Interviewer: How does a binder get a grip on a surface where greasy side chains lie among charged ones that are comfortable in water? That is the problem at this site on a GCN5-related N-acetyltransferase from Rhodoferax ferrireducens.

The target sequence: MSLPNPHDAMQSLEQAIACGEVRLQKGRVDPTLWMTVDKPNGEMRLTYVRLEASKVVALVMAIACDPYESKPCFNLGYAVAEPCRRKGYAKEIVKSAIAEMKTGFGGAGIVEFYVEAIVGEDNLASIRVAEQVISTSFNSKPDGFTGVPIRQYLLRVAGDTVIHTPK

The starting nanobody: EVQLVESGGGLVQAGGSLRLSCAASGSDSSILLSRWYRQAPGKQRELVASITFFGGTNYVDSVKGRFTISRDNAENTLYLQMNSLKPEDTAVYYCWDQFFLADDEEYWGQGTQVTVSS

Modelled complex:
């Protein structure tokens, strides 16, 4: 639930793909996953999608945010198309996206980064996903403006550096 | 098609400074890792400095404290500020970019000559 309207976000992405405004590449770890990157306002945004018959059935957006522990940090959001909800797509695509980030960043020597999910305590579906694929623990805090409790789930992603010698 | 164009090289006295720039033309802004390499006459090309999109940097020991790599992510421009230059820094300097999504495509610039006189 980190997207304000996941249906609108998925429709926007479908339109951009159809118009050729977005170029998708296959995943390195999972070639059935599609991905793209852009930098709205100079900040890196990674988008991972599942397609079925040219429809976006699930997506993850990873948006660079303030560093955590002096390492890159990404706020993860996800959406699943209404007909595909409660079929495990959210858990599956979040796991796959994190694996893709680990591989891609590792190739560039970024061997430690964080992913976070900020979830309202009233959002049980997002809590279940975060608990299964990000962390079994969380930091609890009130939202400074609304007072509604939120949970910050954090995962440290660490891997081995792949030494790359240019061709 | 991506092309990398270096500028800022030239002749400078020892102890002087130069700032190299590398502009990526035709780029869609998916550059994750950038590097400067240099090649002195009769030597192999060596890594000088690297920077990631997120600002993580590395330097070869011989330039630490003298050279600074930086990147303008909005303009896709890579820089190398070279201070306290020594004759041993004389080389052709090359920029190198690796794109995150373009099938791990790598691009080299044509190089810019830096000559440090004693």
């Amino acid at each position: 639930m980190s997207l304000p309207n996941p249906h609108d976000a998925m429709q926007s992405l479908e339109q951009a793909i159809a118009c050729g405004e977005v170029r998708l590449q296959k995943g390195r770890v999972d070639p059935t996953l599609w991905m793209t990157v852009d930098k709205p306002n100079g900040e890196m945004r990674l988008t991972y999608v599942r397609l079925e018959a040219s429809k976006v059935v699930a997506l993850v957006m990873a948006i660079a945010c303030d560093p955590y522990e002096s390492k890159p940090c990404f706020n993860l959001g996800y959406a699943v198309a209404e007909p595909c909800r409660r079929k495990g797509y959210a858990k599956e695509i979040v796991k796959s996206a994190i694996a893709e980030m680990k591989t891609g960043f590792g190739g560039a020597g970024i061997v430690e980064f964080y992913v976070e999910a900020i979830v309202g305590e009233d959002n049980l579906a997002s809590i279940r996903v975060a608990e299964q694929v990000i962390s079994t623990s969380f930091n609890s805090k009130p939202d400074g403006f609304t007072g509604v409790p939120i949970r910050q789930y954090l995962l440290r992603v660490a891997g081995d550096t792949v030494i790359h010698t240019p061709k | 098609e991506v092309q990398l164009v270096e500028s800022g090289g030239g002749l400078v006295q020892a102890g002087g400074s130069l700032r190299l720039s590398c502009a990526a033309s035709g780029s869609d802004s998916s550059i994750l890792l950038s590097r400067w390499y240099r090649q002195a006459p009769g030597k192999q090309r060596e890594l000088v400095a690297s920077i990631t999109f997120f600002g993580g940097t590395n330097y070869v020991d011989s330039v630490k404290g003298r050279f600074t790599i930086s990147r303008d992510n909005a303009e896709n421009t890579l820089y190398l500020q070279m201070n306290s230059l020594k004759p041993e820094d004389t080389a052709v300097y090359y920029c190198w970019d690796q794109f995150f999504l373009a099938d791990d495509e790598e691009y080299w610039g044509q190089g810019t000559q830096v000559t440090v006189s004693s």

Designer: It has to repay the cost of displacing that water. The structures and the effect of every edit are computed predictions, not measurements. Numbering runs sequentially along each chain, without an antibody scheme.

Interviewer: What does F54->L do in the binder's CDR2 loop?

Designer: F54 nestles among the target's M44, P72, F74, F105 and I110. The mutant is a far poorer predicted binder, with no reliable placement on the target. Leucine is still greasy, but probably cannot fill the space as a flat ring does.

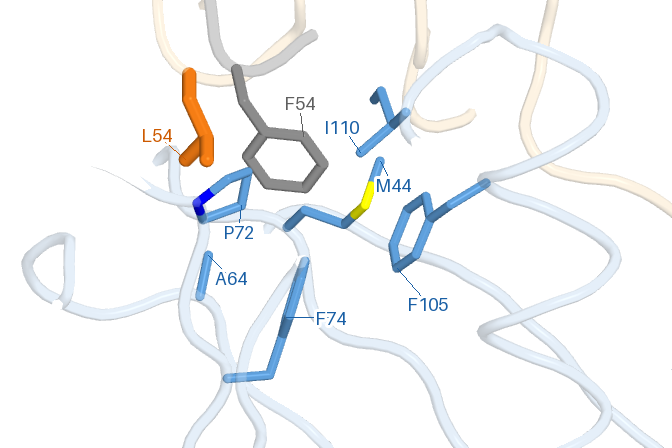
F54->L beside target M44, P72, F74, F105 and I110, with the old side chain gray, the new one orange and target residues blue. Here and below, any dashes link polar atoms that lie close in one sampled model; the description keeps to bonds found in a majority of the models.

Interviewer: And F53->L, next door?

Designer: F53 rests against target K39 and M44. The calculation disfavors the edit, and the binding arrangement becomes uncertain. The smaller side chain may cover that patch less well.

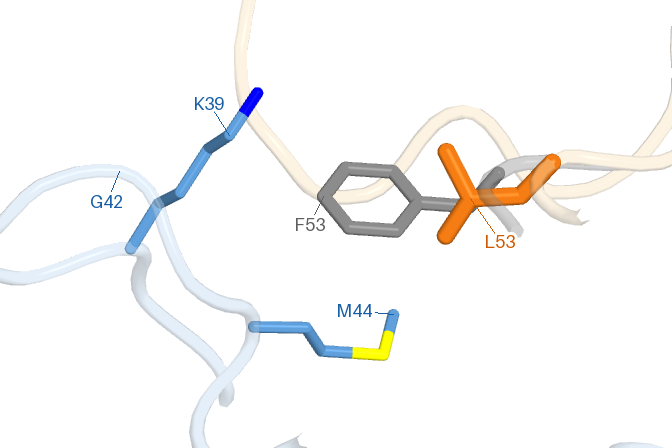
F53->L near target K39, G42 and M44.

Interviewer: What about L33->F in CDR1?

Designer: L33 touches target A108. This mutant is predicted to bind more weakly. The ring still meets A108, but binder F54 loses target F105, and binder F100 loses target V37, suggesting that the added bulk disturbs nearby packing.

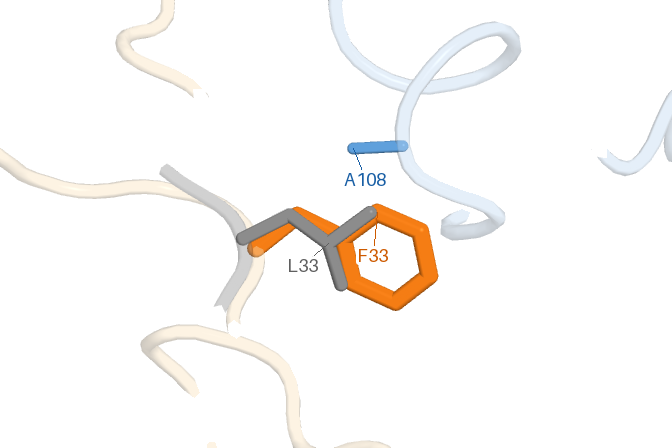
L33->F beside target A108.

Interviewer: How does D103->G in CDR3 fare?

Designer: D103 has no lasting contact with the target. The mutant is about level with the baseline, and the edit is not kept. Glycine finds no partner either, and hydrogen bonds from binder N73 to target K39 and binder E106 to target K167 disappear at little apparent cost.

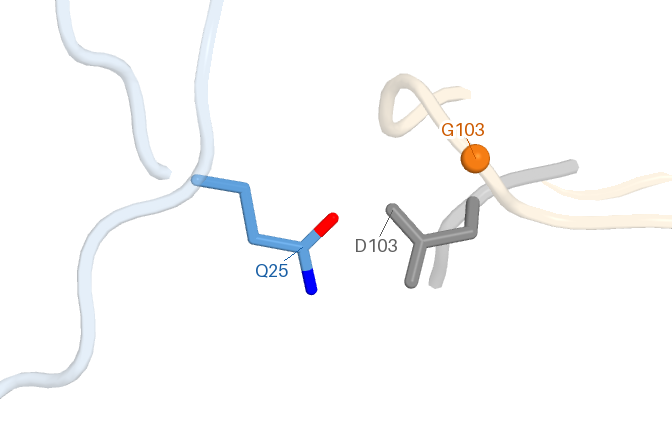
D103->G with target Q25.

Interviewer: Suppose the ring lying on target K39 and M44 changes by F53->R?

Designer: That is far inferior by the score, and the model cannot place the binder with confidence. A positive charge plausibly sits badly between a lysine and a nonpolar methionine.

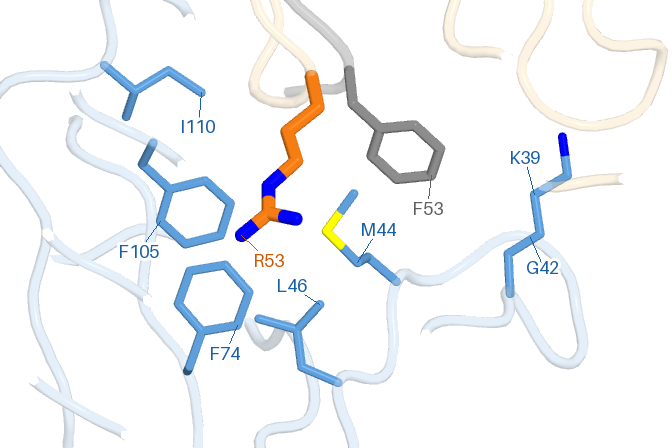
F53->R laid onto the baseline's pose, near target K39, G42 and M44.

Interviewer: And F54->H, in the hollow lined by target M44, F74 and their neighbors?

Designer: It is strongly disfavored by the calculation, leaving no dependable pose. Histidine is flat but smaller and more polar. Taken with leucine, this suggests the hollow needs both phenylalanine's shape and its hydrophobicity.

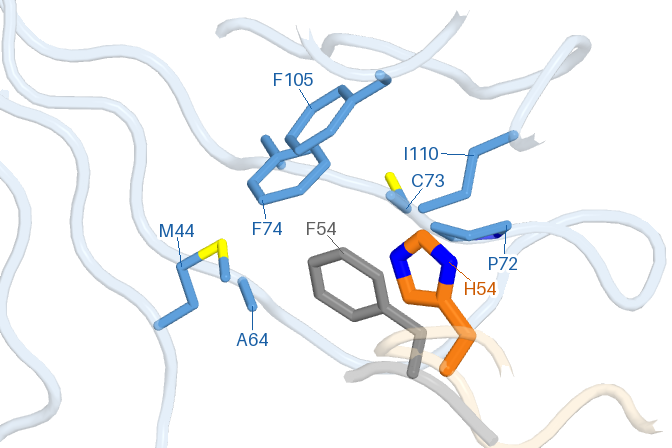
F54->H laid onto the baseline's pose, among target M44, P72, F74, F105 and I110.

Interviewer: What happens with N58->K in CDR2?

Designer: N58 makes no steady contact with the target. The mutant is a better predicted binder and becomes the baseline. Lysine makes none either, and binder F53 loses its packing against target K39, so the contacts do not explain the gain.

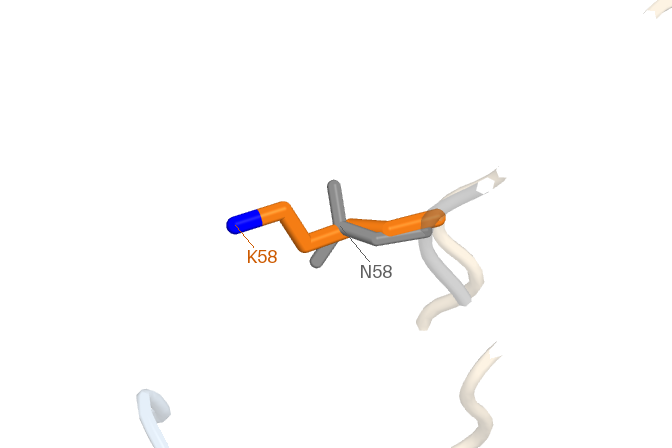
N58->K, with no target residue close enough to draw.

Interviewer: With K58 in place, what does L32->Q do?

Designer: L32, in CDR1, lies against target F105, A108 and I110. Predicted binding is much weaker, and no convincing complex emerges. Glutamine's amide probably gives up water without finding hydrogen bond partners on this nonpolar patch.

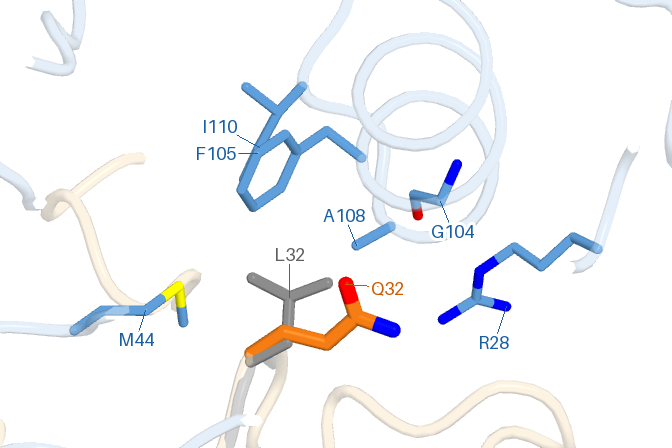
L32->Q near target F105, A108 and I110.

Interviewer: And S30->I, in the same loop?

Designer: S30 touches target V37. The calculation favors this edit, so it joins the baseline. Isoleucine keeps V37 and also reaches target K39, likely laying its extra hydrocarbon along the lysine's nonpolar stem.

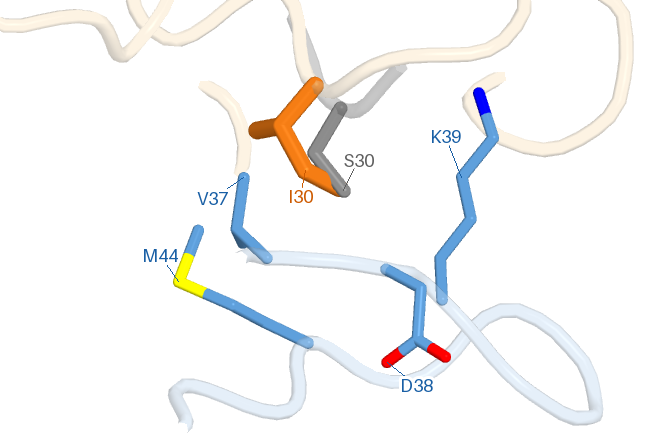
S30->I with target V37, D38, K39 and M44.

Interviewer: What comes of L32->I, where leucine meets target F105, A108 and I110?

Designer: The mutant is predicted to bind more tightly, and the edit is carried forward with K58 and I30. Its partners stay the same. Elsewhere, binder I30 gains target D38 and binder A102 forms a backbone hydrogen bond to target Q25, while binder F100 loses target M35. Moving the branch nearer the backbone may let the loops settle differently.

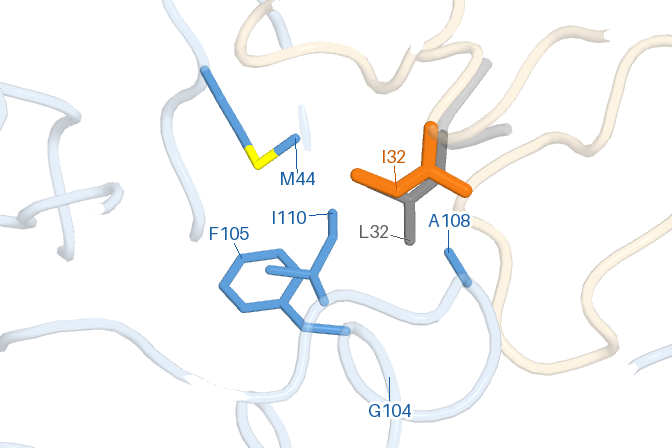
L32->I against target F105, A108 and I110.

Interviewer: Then I32->T, on that same patch?

Designer: By the score, it is far inferior to the baseline. Threonine only grazes target A108 and I110 and loses F105. New packing by binder F100 on target M35 and binder E106 on target P166 does not compensate. Threonine branches like isoleucine, so size and nonpolar character seem to be what is missing.

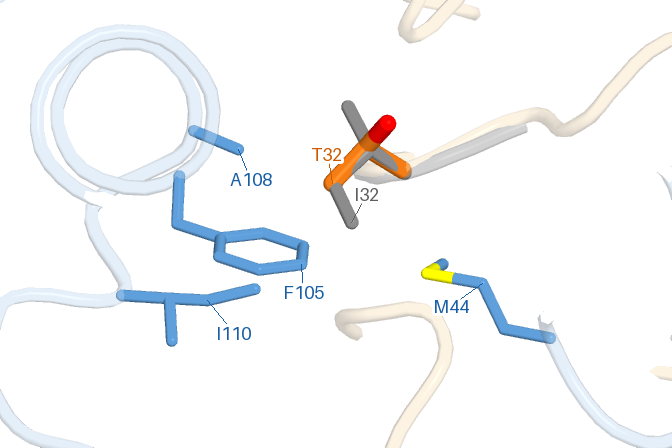
I32->T near target F105, A108 and I110.

Interviewer: What about F53->A?

Designer: In this baseline F53 leans on target M44 alone. Alanine makes a much poorer predicted binder. It holds no stable contact, and the binder's framework residues N73 and N76 lose their hydrogen bonds to target K39. The ring may brace this whole edge of the interface, which would fit the leucine and arginine results too.

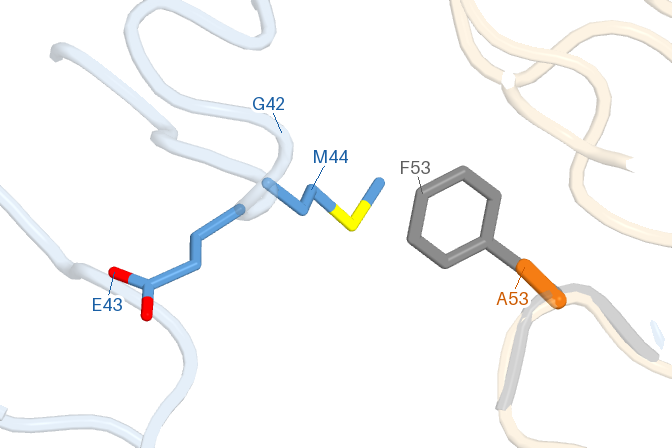
F53->A beside target G42, E43 and M44.

Interviewer: How does CDR3 respond to F100->E?

Designer: F100 sits against target R28, V37, L46, G104 and F105. The calculation heavily disfavors glutamate and gives no trustworthy pose. Burying a charge among mostly nonpolar groups probably costs more than pairing with R28 could return.

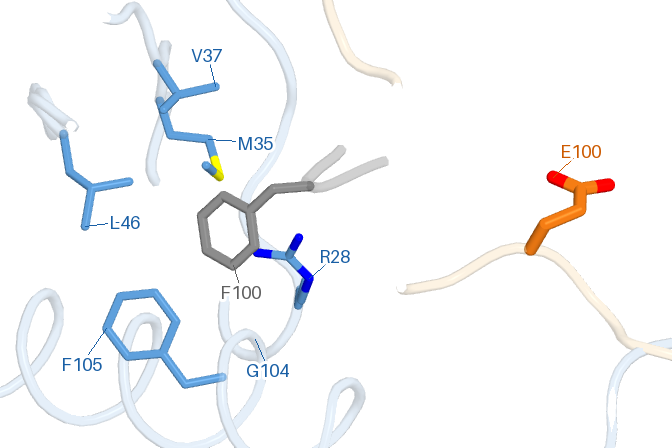
F100->E laid onto the baseline's pose, among target R28, V37, L46 and F105.

Interviewer: And F100->I, starting from those same contacts?

Designer: This mutant is predicted to bind far more weakly. Isoleucine touches target V37, M44 and F105 but misses R28, L46 and G104, and binder L101 loses its backbone hydrogen bond to R28. Despite some new packing elsewhere, hydrophobicity without the ring's reach appears insufficient.

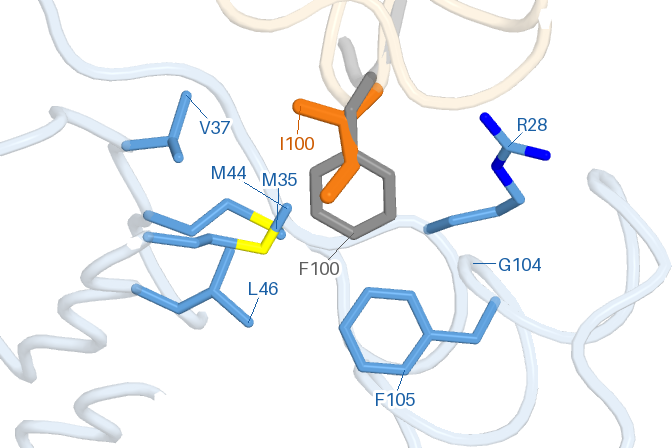
F100->I with target R28, V37, M44, L46 and F105.

Interviewer: What does I30->K do in CDR1?

Designer: I30 spans target V37, D38, K39 and M44. Lysine is markedly inferior by the score. It leaves that patch and just brushes target Q25. Binder D28 and S29 pick up hydrogen bonds, but N76 and A102 lose theirs, and F54 loses target M44. The charge may avoid target V37 and K39, rearranging the loop.

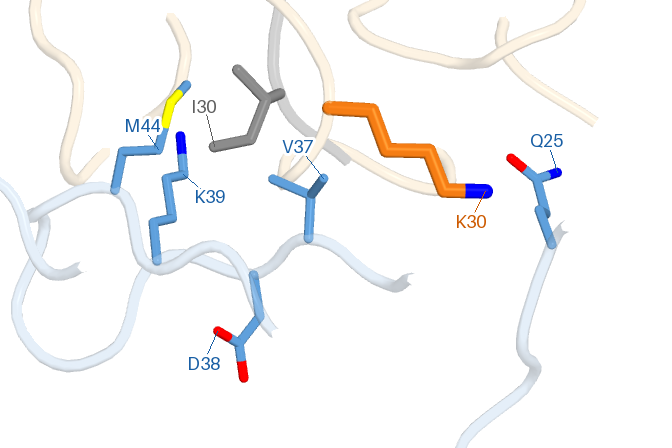
I30->K near target Q25, V37, D38, K39 and M44.

Interviewer: And F100->W, where phenylalanine contacts target R28, V37, L46, G104 and F105?

Designer: Tryptophan gives a poorer predicted binder, though the loss is smaller than with glutamate or isoleucine. It keeps most of those partners, trading V37 for M44. An aromatic ring seems to suit the site, with the larger one fitting less neatly.

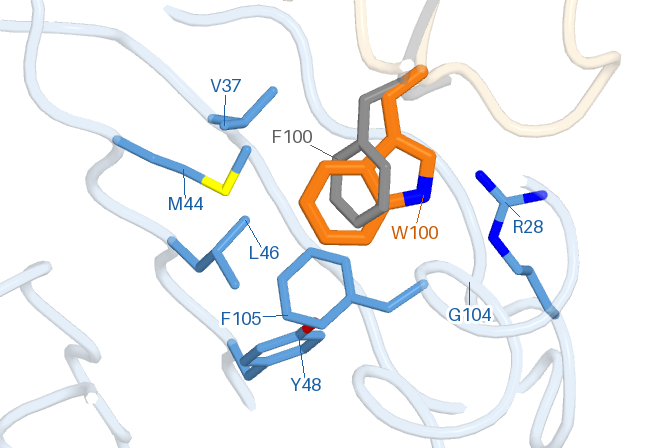
F100->W among target R28, V37, M44, L46 and F105.

Interviewer: Which design comes out best overall?

Designer: The one carrying S30->I, L32->I and N58->K, a far better predicted binder than the start, with a confidently modelled interface.

Its sequence: EVQLVESGGGLVQAGGSLRLSCAASGSDSIIILSRWYRQAPGKQRELVASITFFGGTKYVDSVKGRFTISRDNAENTLYLQMNSLKPEDTAVYYCWDQFFLADDEEYWGQGTQVTVSS

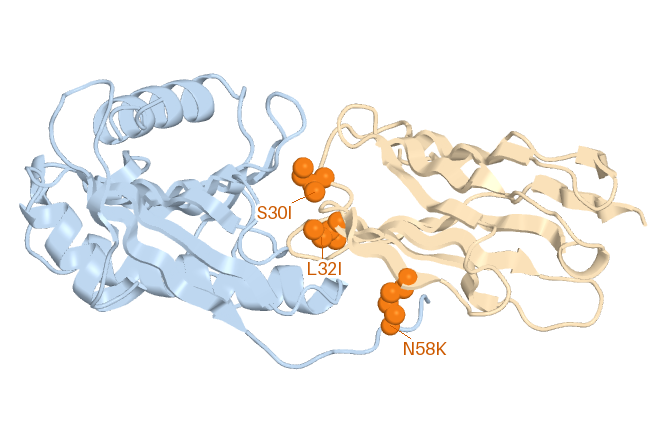
The whole final complex, with the target pale blue, the binder pale orange and side chains that differ from the start as orange spheres.

Interviewer: So what does this target want from a binder?

Designer: The predictions favor a closely fitted nonpolar core drawn from all three loops. They prefer phenylalanine at binder positions 53, 54 and 100 over every replacement tried, covering target M44, the hollow by F74, and the patch around V37 and L46. They favor isoleucine at binder 30, along target V37 to K39, and at binder 32, against target F105, A108 and I110. Lysine at binder 58 helps for reasons that remain unclear.

Around that core, the model shows a salt bridge from binder D104 to target R28, while binder R35, Y37, W96, E106 and W108 hold the target's tail at H164, P166 and K167, though no edit tests those positions. The predictions argue against polar or charged side chains in the core, against shrinking its rings, and against extra bulk at binder positions 33 and 100.